The binder, a nanobody, covered a surface formed by both ends of prefoldin subunit alpha from Nanoarchaeota: a tyrosine- and leucine-rich face of the first helix, the end of the last helix, and their adjoining tails. All structures and binding outcomes here were computed, and none was measured experimentally.

Target sequence: MEIDYNSLLEEYNAIVNKISELKLIKKILNEFVSQEENFVNIGGMILAKVKILDDKKFLVNVGNRVFIEKNKEEIIKTIDKNIEQLEKKREELENLLRPNQ

Starting nanobody, numbered sequentially rather than by an antibody scheme: QVQLVESGGGLVQAGGSLRLSCAASGSISSLNLWGWYRQAPGKQRELVAAIYGNGKTEYADSVKGRFTISRDNAKNTVYLQMNSLKPGDTAVYYCNLFQIPDGKAYDYWGQGTQVTVSS

Here is the predicted structure of the unmutated complex.
């Protein structure tokens, strides 16, 4: 593992923030149902009432502004894999900082 | 809240030695990384030496074999022993502490101490 000392703080906190973001997306996705009234956030202070039309298929950005259709289970599997990889990197860094014993 | 205070800088002739110290006040997490950085006029700040919580050390190529980083955990202090000093080592030296006390990383910087190596 190579560490960029000039950006270590930003890189570590970006890992933590990304893990939190992915966990939140997963929670929201699991609670996303088409038959319930829902509220969506518009700009932090305003909620709009919506009805979800499709809770099976989603458009996912797979990089370079390319969106493809995936089902919920495929998205969750990808999220879980990404969380696992990020948590591994986080733990490797923390092990370097941890005292022997 | 952690505060870092460097000491030990000064003027020295080429070939001489200096020992820098950096003491921390406040609470230090067991997950930490100490570093010494330097910045010469007109140059970007660069890492000089680092010491990890597991005792591993790293050095810039320009100082390997001449500088040694060490620490005393009981005193919350890190040291930089600088031997065989060269005029190119002239810079402001900064102490840095990186730590993860509660699942988020923080870093702290000292005020800097001037090291001047005369030819």
């Amino acid at each position: 593992m190579e560490i960029d000392y000039n950006s270590l703080l930003e890189e570590y906190n970006a890992i933590v923030n990304k893990i939190s973001e992915l966990k939140l997306i997963k929670k929201i996705l699991n609670e996303f149902v088409s038959q319930e009234e829902n509220f969506v956030n518009i700009g932090g202070m305003i909620l709009a009432k919506v009805k979800i039309l499709d809770d099976k298929k989603f458009l996912v950005n797979v990089g370079n502004r390319v969106f493809i259709e995936k089902n919920k289970e495929e998205i969750i599997k990808t999220i879980d894999k990404n969380i696992e990889q990020l948590e591994k990197k986080r733990e490797e860094l923390e092990n370097l900082l941890r005292p022997n014993q | 809240q952690v505060q870092l205070v460097e000491s030990g800088g000064g003027l020295v002739q080429a070939g001489g030695s200096l020992r820098l110290s950096c003491a921390a006040s406040g609470s230090i997490s067991s997950l930490n990384l100490w570093g010494w950085y330097r910045q010469a006029p007109g140059k970007q700040r660069e890492l000089v030496a680092a010491i990890y919580g597991n005792g591993k050390t790293e050095y810039a190529d320009s100082v390997k074999g001449r500088f040694t980083i060490s620490r005393d955990n009981a005193k919350n202090t890190v040291y930089l022993q600088m031997n065989s000093l060269k005029p190119g080592d002239t810079a402001v030296y900064y102490c840095n502490l990186f730590q993860i006390p509660d699942g988020k990383a923080y870093d702290y910087w000292g005020q800097g101490t001037q090291v001047t190596v005369s030819s």

The Leu33 to Asn variant was predicted to leave the binder far less able to bind. In the starting design, this CDR1 leucine rested against target Tyr5 and Leu97. With asparagine, no reliable pose emerged, possibly because a polar amide suited that greasy patch poorly.

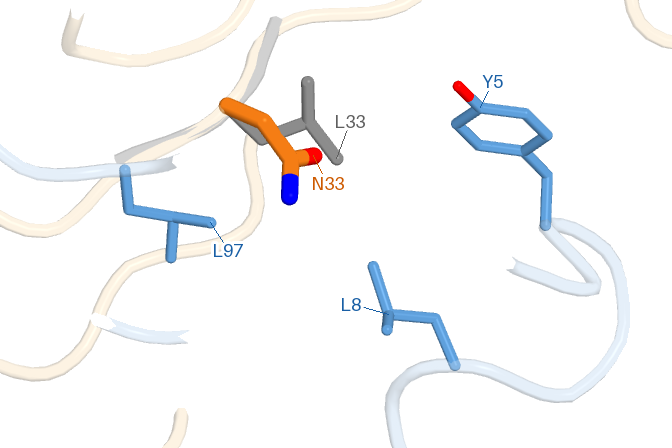
Leu33 to Asn, overlaid on the earlier pose, with the old side chain gray, the new one orange and target Tyr5, Leu8 and Leu97 blue. Dashes in these pictures mark polar contacts in a single prediction; the text counts only contacts that most of the models share.

Once Asn54 to Leu was in the sequence, expected affinity was much lower. This CDR2 asparagine had made backbone hydrogen bonds with target Leu96, Arg98 and Asn100. The variant could not be placed with confidence, and leucine may have disturbed the turn presenting that backbone.

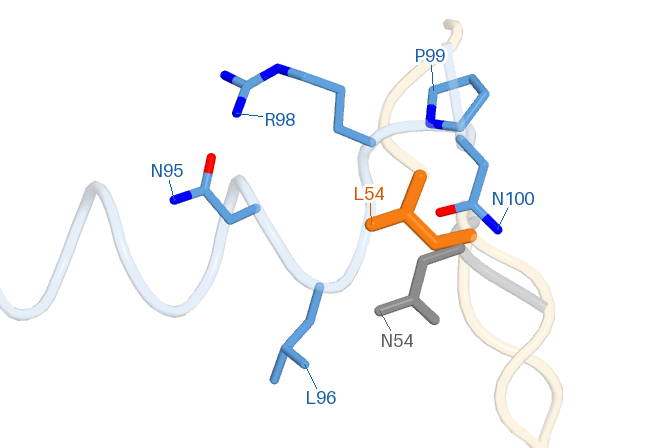
Asn54 to Leu on the earlier pose, beside target Leu96, Arg98 and Asn100.

The sequence containing Tyr52 to Arg was modelled as binding far more loosely. The CDR2 tyrosine had lain against target Ile3, Tyr5 and Leu96 and hydrogen-bonded to Tyr5. Arginine gave no dependable complex, suggesting that a flexible, charged chain could not replace the ring.

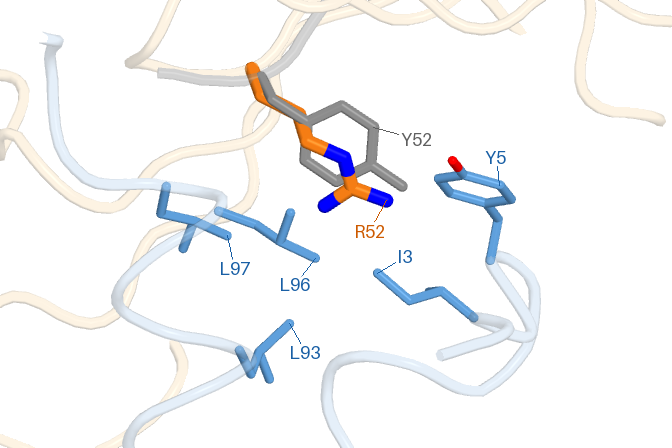
Tyr52 to Arg on the earlier pose, near target Ile3, Tyr5 and Leu96.

The Asn54 to Lys variant's predicted affinity sank far below that of the current lead, still the starting design. Its placement was uncertain. Like leucine, lysine may have upset the backbone pairing with the target's C-terminal end.

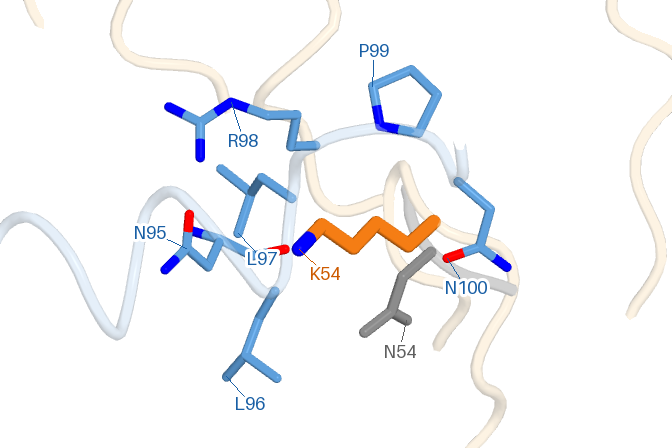
Asn54 to Lys on the earlier pose, along target Asn95 through Asn100.

The variant combining Phe98 to Leu, Ile100 to Val and Lys104 to Arg was predicted to bind better, and became the current lead. In CDR3, Leu98 kept the phenylalanine's contacts with target Leu8, Leu9 and Leu97, gave up Tyr12, and added packing and a backbone hydrogen bond with Tyr5. Val100 held target Tyr12 but lost Leu97. Arg104 hydrogen-bonded to target Asn17, whereas lysine had only grazed Tyr12 and Asn13.

Elsewhere, binder Asn32 gained a backbone bond to target Leu97, while binder Ser30 lost its packing with target Pro99, as did binder Leu47 and Ala50 with target Tyr5. Smaller hydrophobic groups and arginine's reach may have seated the loop better, but no swap could be credited alone.

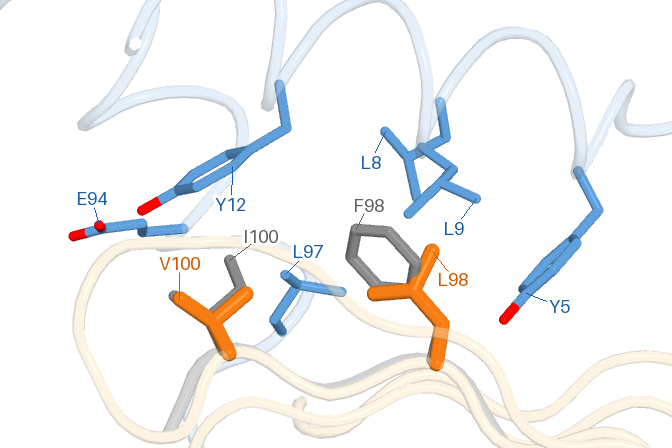
Phe98 to Leu and Ile100 to Val, with target Tyr5, Leu8, Leu9, Tyr12 and Leu97.

With Ser30 to Ala, Gly53 to Ser and Asn96 to Glu in place, computed affinity was much lower. Binder Ser30 had made only glancing contact, but Gly53 had shared a backbone hydrogen bond with target Leu96, and binder Asn96 had packed against and hydrogen-bonded to target Tyr5. No clear pose remained. A crowded turn or a buried charge could have been responsible.

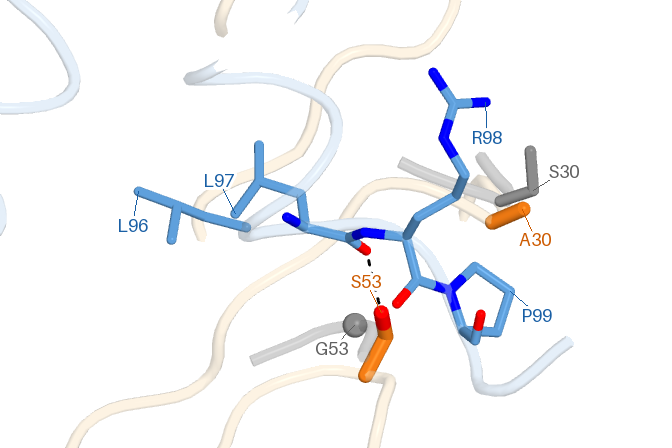
Gly53 to Ser and Ser30 to Ala, near target Leu96 through Pro99.

The sequence containing Asp107 to Leu was modelled as binding more tightly, and became the current lead. Aspartate had touched target Leu9, while leucine reached both Leu9 and Tyr5. Binder Leu33 also gained packing with target Ile3 and Leu97, and binder Ser30 with target Pro99, although binder Asn54 slipped off target Leu96. This lone CDR3 swap probably helped by replacing a charge with hydrocarbon beside a hydrophobic helix face.

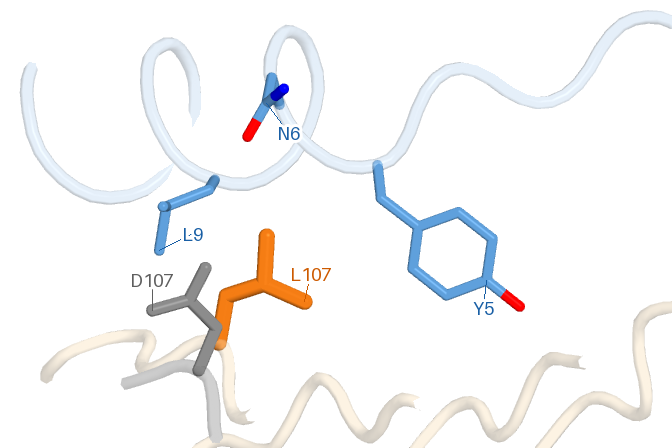
Asp107 to Leu, with target Tyr5, Asn6 and Leu9.

For Leu33 to His, Gly53 to Ala and Asn54 to Glu together, predicted affinity fell far below the current lead's. Binder Leu33 had bridged target Ile3, Tyr5 and Leu97, while binder Gly53 skimmed the C-terminal tail and Asn54 bonded to target Arg98. Without a trustworthy pose, added polarity at position 33 and an altered turn were both plausible causes.

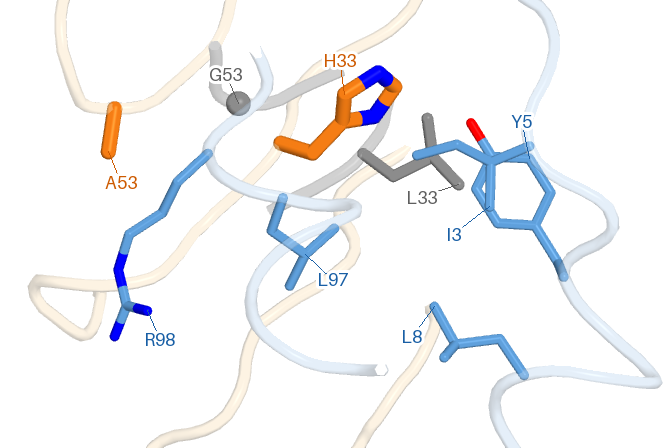
Leu33 to His and Gly53 to Ala, near target Ile3, Tyr5, Leu97 and Arg98.

The variant with Gly53 to Met, Glu58 to Tyr and Tyr59 to Phe was predicted to be less able to bind. Met53, like glycine, made only slight contact. Tyr58 settled against target Glu2 and Ile3, which glutamate had merely brushed, and Phe59 lost a faint touch on target Met1. Binder Tyr52 shifted from target Leu96 to Leu97 and Pro99, binder Asn54 bonded to the backbone of that proline, and binder Ser30 and Asn32 lost their holds on target Pro99 and Leu97. The rearrangement apparently cost more than the new contacts repaid.

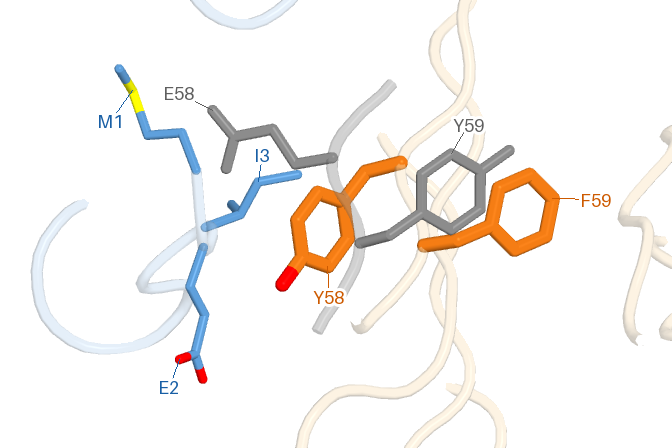
Glu58 to Tyr and Tyr59 to Phe, with target Met1, Glu2 and Ile3.

Once Ala50 to Asp, Asn54 to Tyr and Ala105 to Ser were introduced, expected affinity was far lower. Binder Ala50 had sat against target Tyr5, and Ala105 against target Tyr12 with a backbone bond to Asn13. No convincing pose was found. Charge beside target Tyr5 or bulk at binder position 54 may have mattered, and the serine's share was unknown.

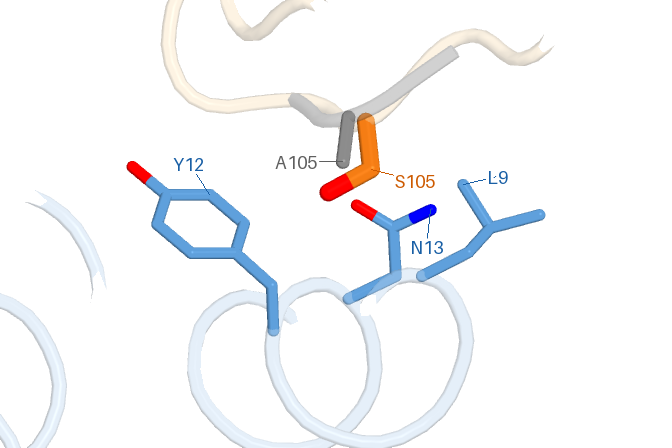
Ala105 to Ser on the earlier pose, beside target Leu9, Tyr12 and Asn13.

The sequence containing Asn54 to Ile was computed to bind much more loosely. Asparagine had supplied a backbone bond to target Arg98, whereas isoleucine left the pose unresolved. Its branch next to the backbone may have fitted the turn badly.

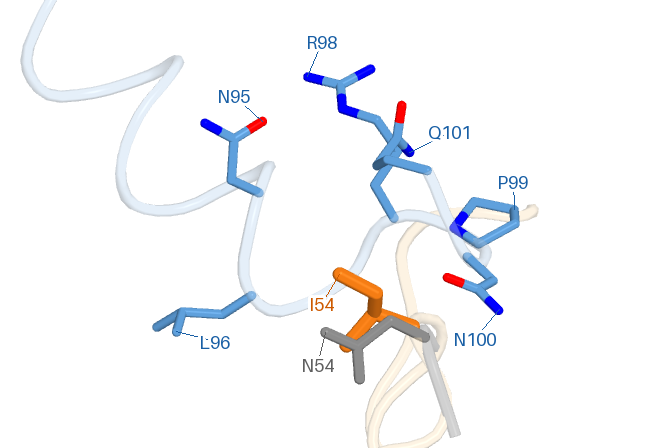
Asn54 to Ile on the earlier pose, near target Leu96, Arg98 and Asn100.

With Leu33 to Arg and Gly53 to Ala, predicted affinity dropped far below the current lead's. Arg33 only grazed target Leu8 and Leu97, giving up leucine's snug fit against Ile3, Tyr5 and Leu97. Ala53 gained packing with target Arg98 and Pro99, but binder Tyr52 lost target Ile3 and binder Leu98 lost target Tyr5. This suggested a loosened hydrophobic centre, though neither swap was tested alone.

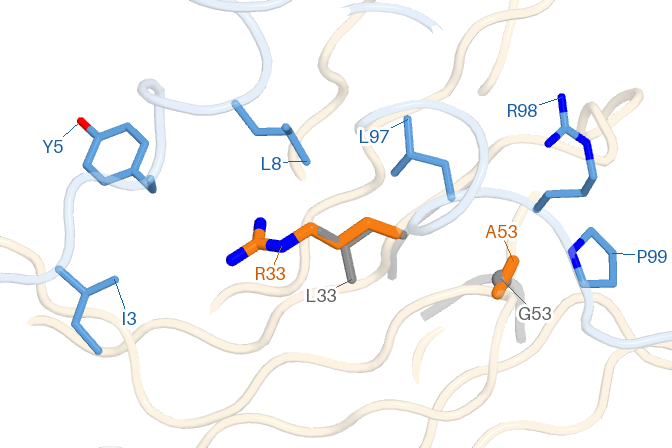
Gly53 to Ala and Leu33 to Arg, with target Ile3, Tyr5, Leu8 and Leu97 through Pro99.

The variant carrying Asn32 to Ala, Gly103 to Arg and Tyr106 to Leu was expected to bind far less well. Binder Asn32 had bonded to target Leu97 through its backbone, and the other two had only skirted the target's first helix. The variant had no reliable placement, and the old contacts did not explain so large a loss.

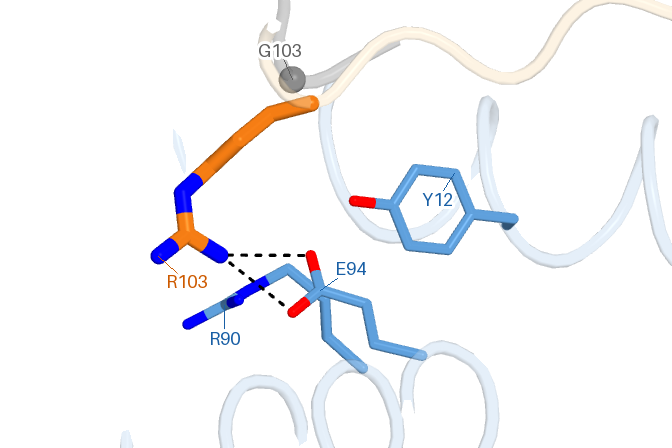
Gly103 to Arg, with target Tyr12, Arg90 and Glu94.

After Leu31 to Gly and Asn54 to Arg, modelled affinity was much lower. Glycine removed a side chain that had leaned on target Glu94, Leu97 and Arg98, while arginine put another long chain into the binder's CDR2 turn. Either could account for the lack of a settled pose.

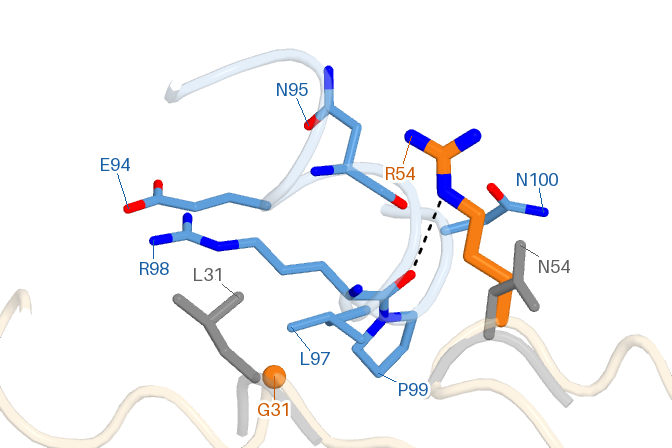
Asn54 to Arg and Leu31 to Gly, near target Glu94, Leu97, Arg98 and Asn100.

The sequence containing Trp34 to Ile and Glu58 to Asn was predicted to bind far more loosely. Ile34 kept the backbone bond to target Tyr5, and Asn58, like glutamate, lightly touched the target's N-terminus. Binder Leu33 lost target Leu97, a small change for such a drop. Position 34 usually faces a nanobody's core, so the tryptophan may have braced CDR1.

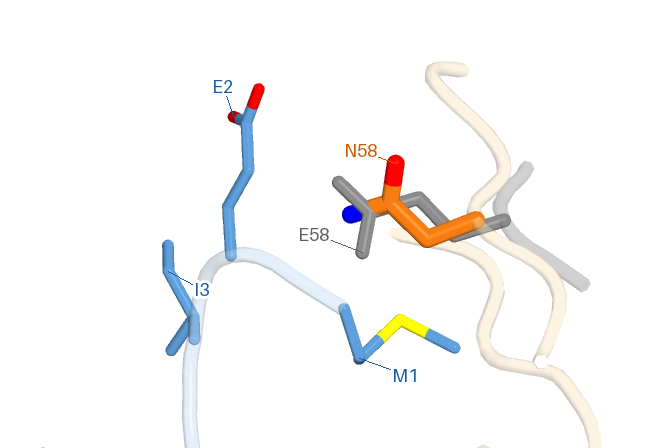
Glu58 to Asn, beside target Met1, Glu2 and Ile3.

With Asn32 to Arg and Asn54 to Pro, predicted affinity rose above the current lead's, and both swaps were carried forward. Arg32 retained the backbone bond to target Leu97. Pro54 traded the bond to target Arg98 for packing against Leu96 and a backbone bond to Asn100. Binder Glu58 gained a bond to the backbone of target Ile3, while binder Ser30 and Ala50 lost packing. Proline may have fixed the turn in a useful shape, but its effect could not be separated from arginine's.

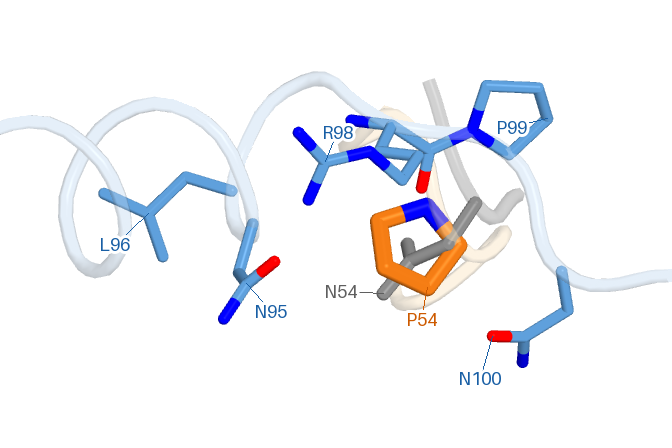
Asn54 to Pro, with target Leu96, Arg98 and Asn100.

The variant with Leu31 to Phe, Tyr52 to Glu and Glu58 to Leu was predicted to be far less able to bind. Binder Leu31 had fitted against target Glu94, Leu97 and Arg98, and Tyr52 against target Ile3 and Leu96. Binder Glu58 had hydrogen-bonded to the backbone of target Glu2 and Ile3, which a leucine side chain cannot do. No credible pose appeared, and any of the swaps could have contributed.

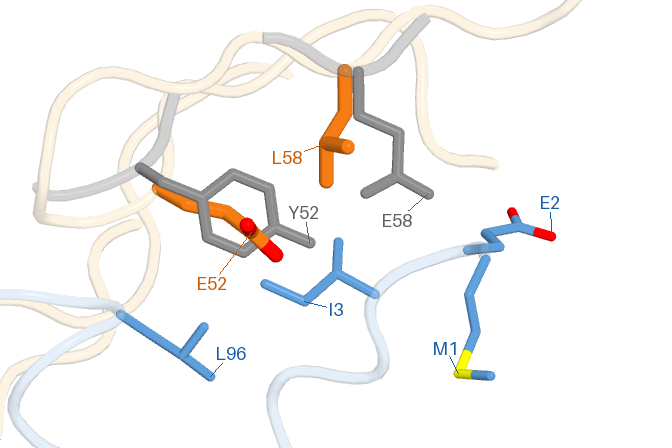
Tyr52 to Glu and Glu58 to Leu on the earlier pose, near target Met1 through Ile3 and Leu96.

The best design overall carried Asn32 to Arg, Asn54 to Pro, Phe98 to Leu, Ile100 to Val, Lys104 to Arg and Asp107 to Leu. It was predicted to bind far better than the start, with moderate confidence in its interface.

Final sequence: QVQLVESGGGLVQAGGSLRLSCAASGSISSLRLWGWYRQAPGKQRELVAAIYGPGKTEYADSVKGRFTISRDNAKNTVYLQMNSLKPGDTAVYYCNLLQVPDGRAYLYWGQGTQVTVSS

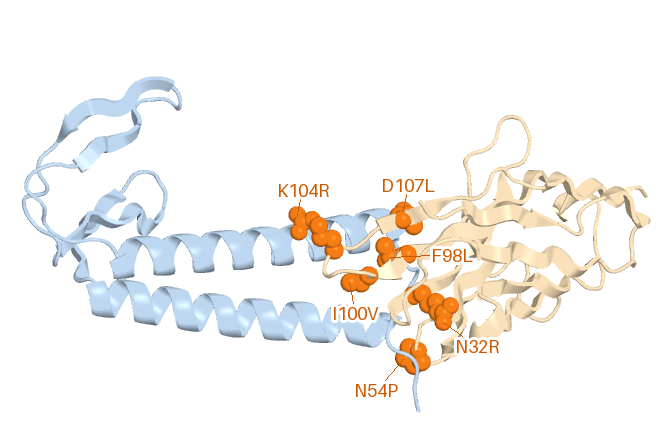
The final complex, with the target pale blue, the binder pale orange and side chains differing from the start as orange spheres.

The predictions favored hydrophobic cover over target Ile3, Tyr5, Leu8, Leu9, Leu96 and Leu97, supplied by binder Tyr52 and leucines at 31, 33, 98 and 107. The binder's compact Val100 and Ala105 met target Tyr12, while Glu58 and Arg104 provided hydrogen bonds at the edges. Along the target's C-terminal end, the preferred design used backbone bonds from binder Arg32, Gly53 and Pro54.

The clearest things to avoid in the binder were polar or charged replacements at 33 and 52, and long or branched side chains at 54. Acids at 50 or 96 and the loss of Leu31, Trp34 or Gly53 were also disfavored, though only ever tested alongside other swaps.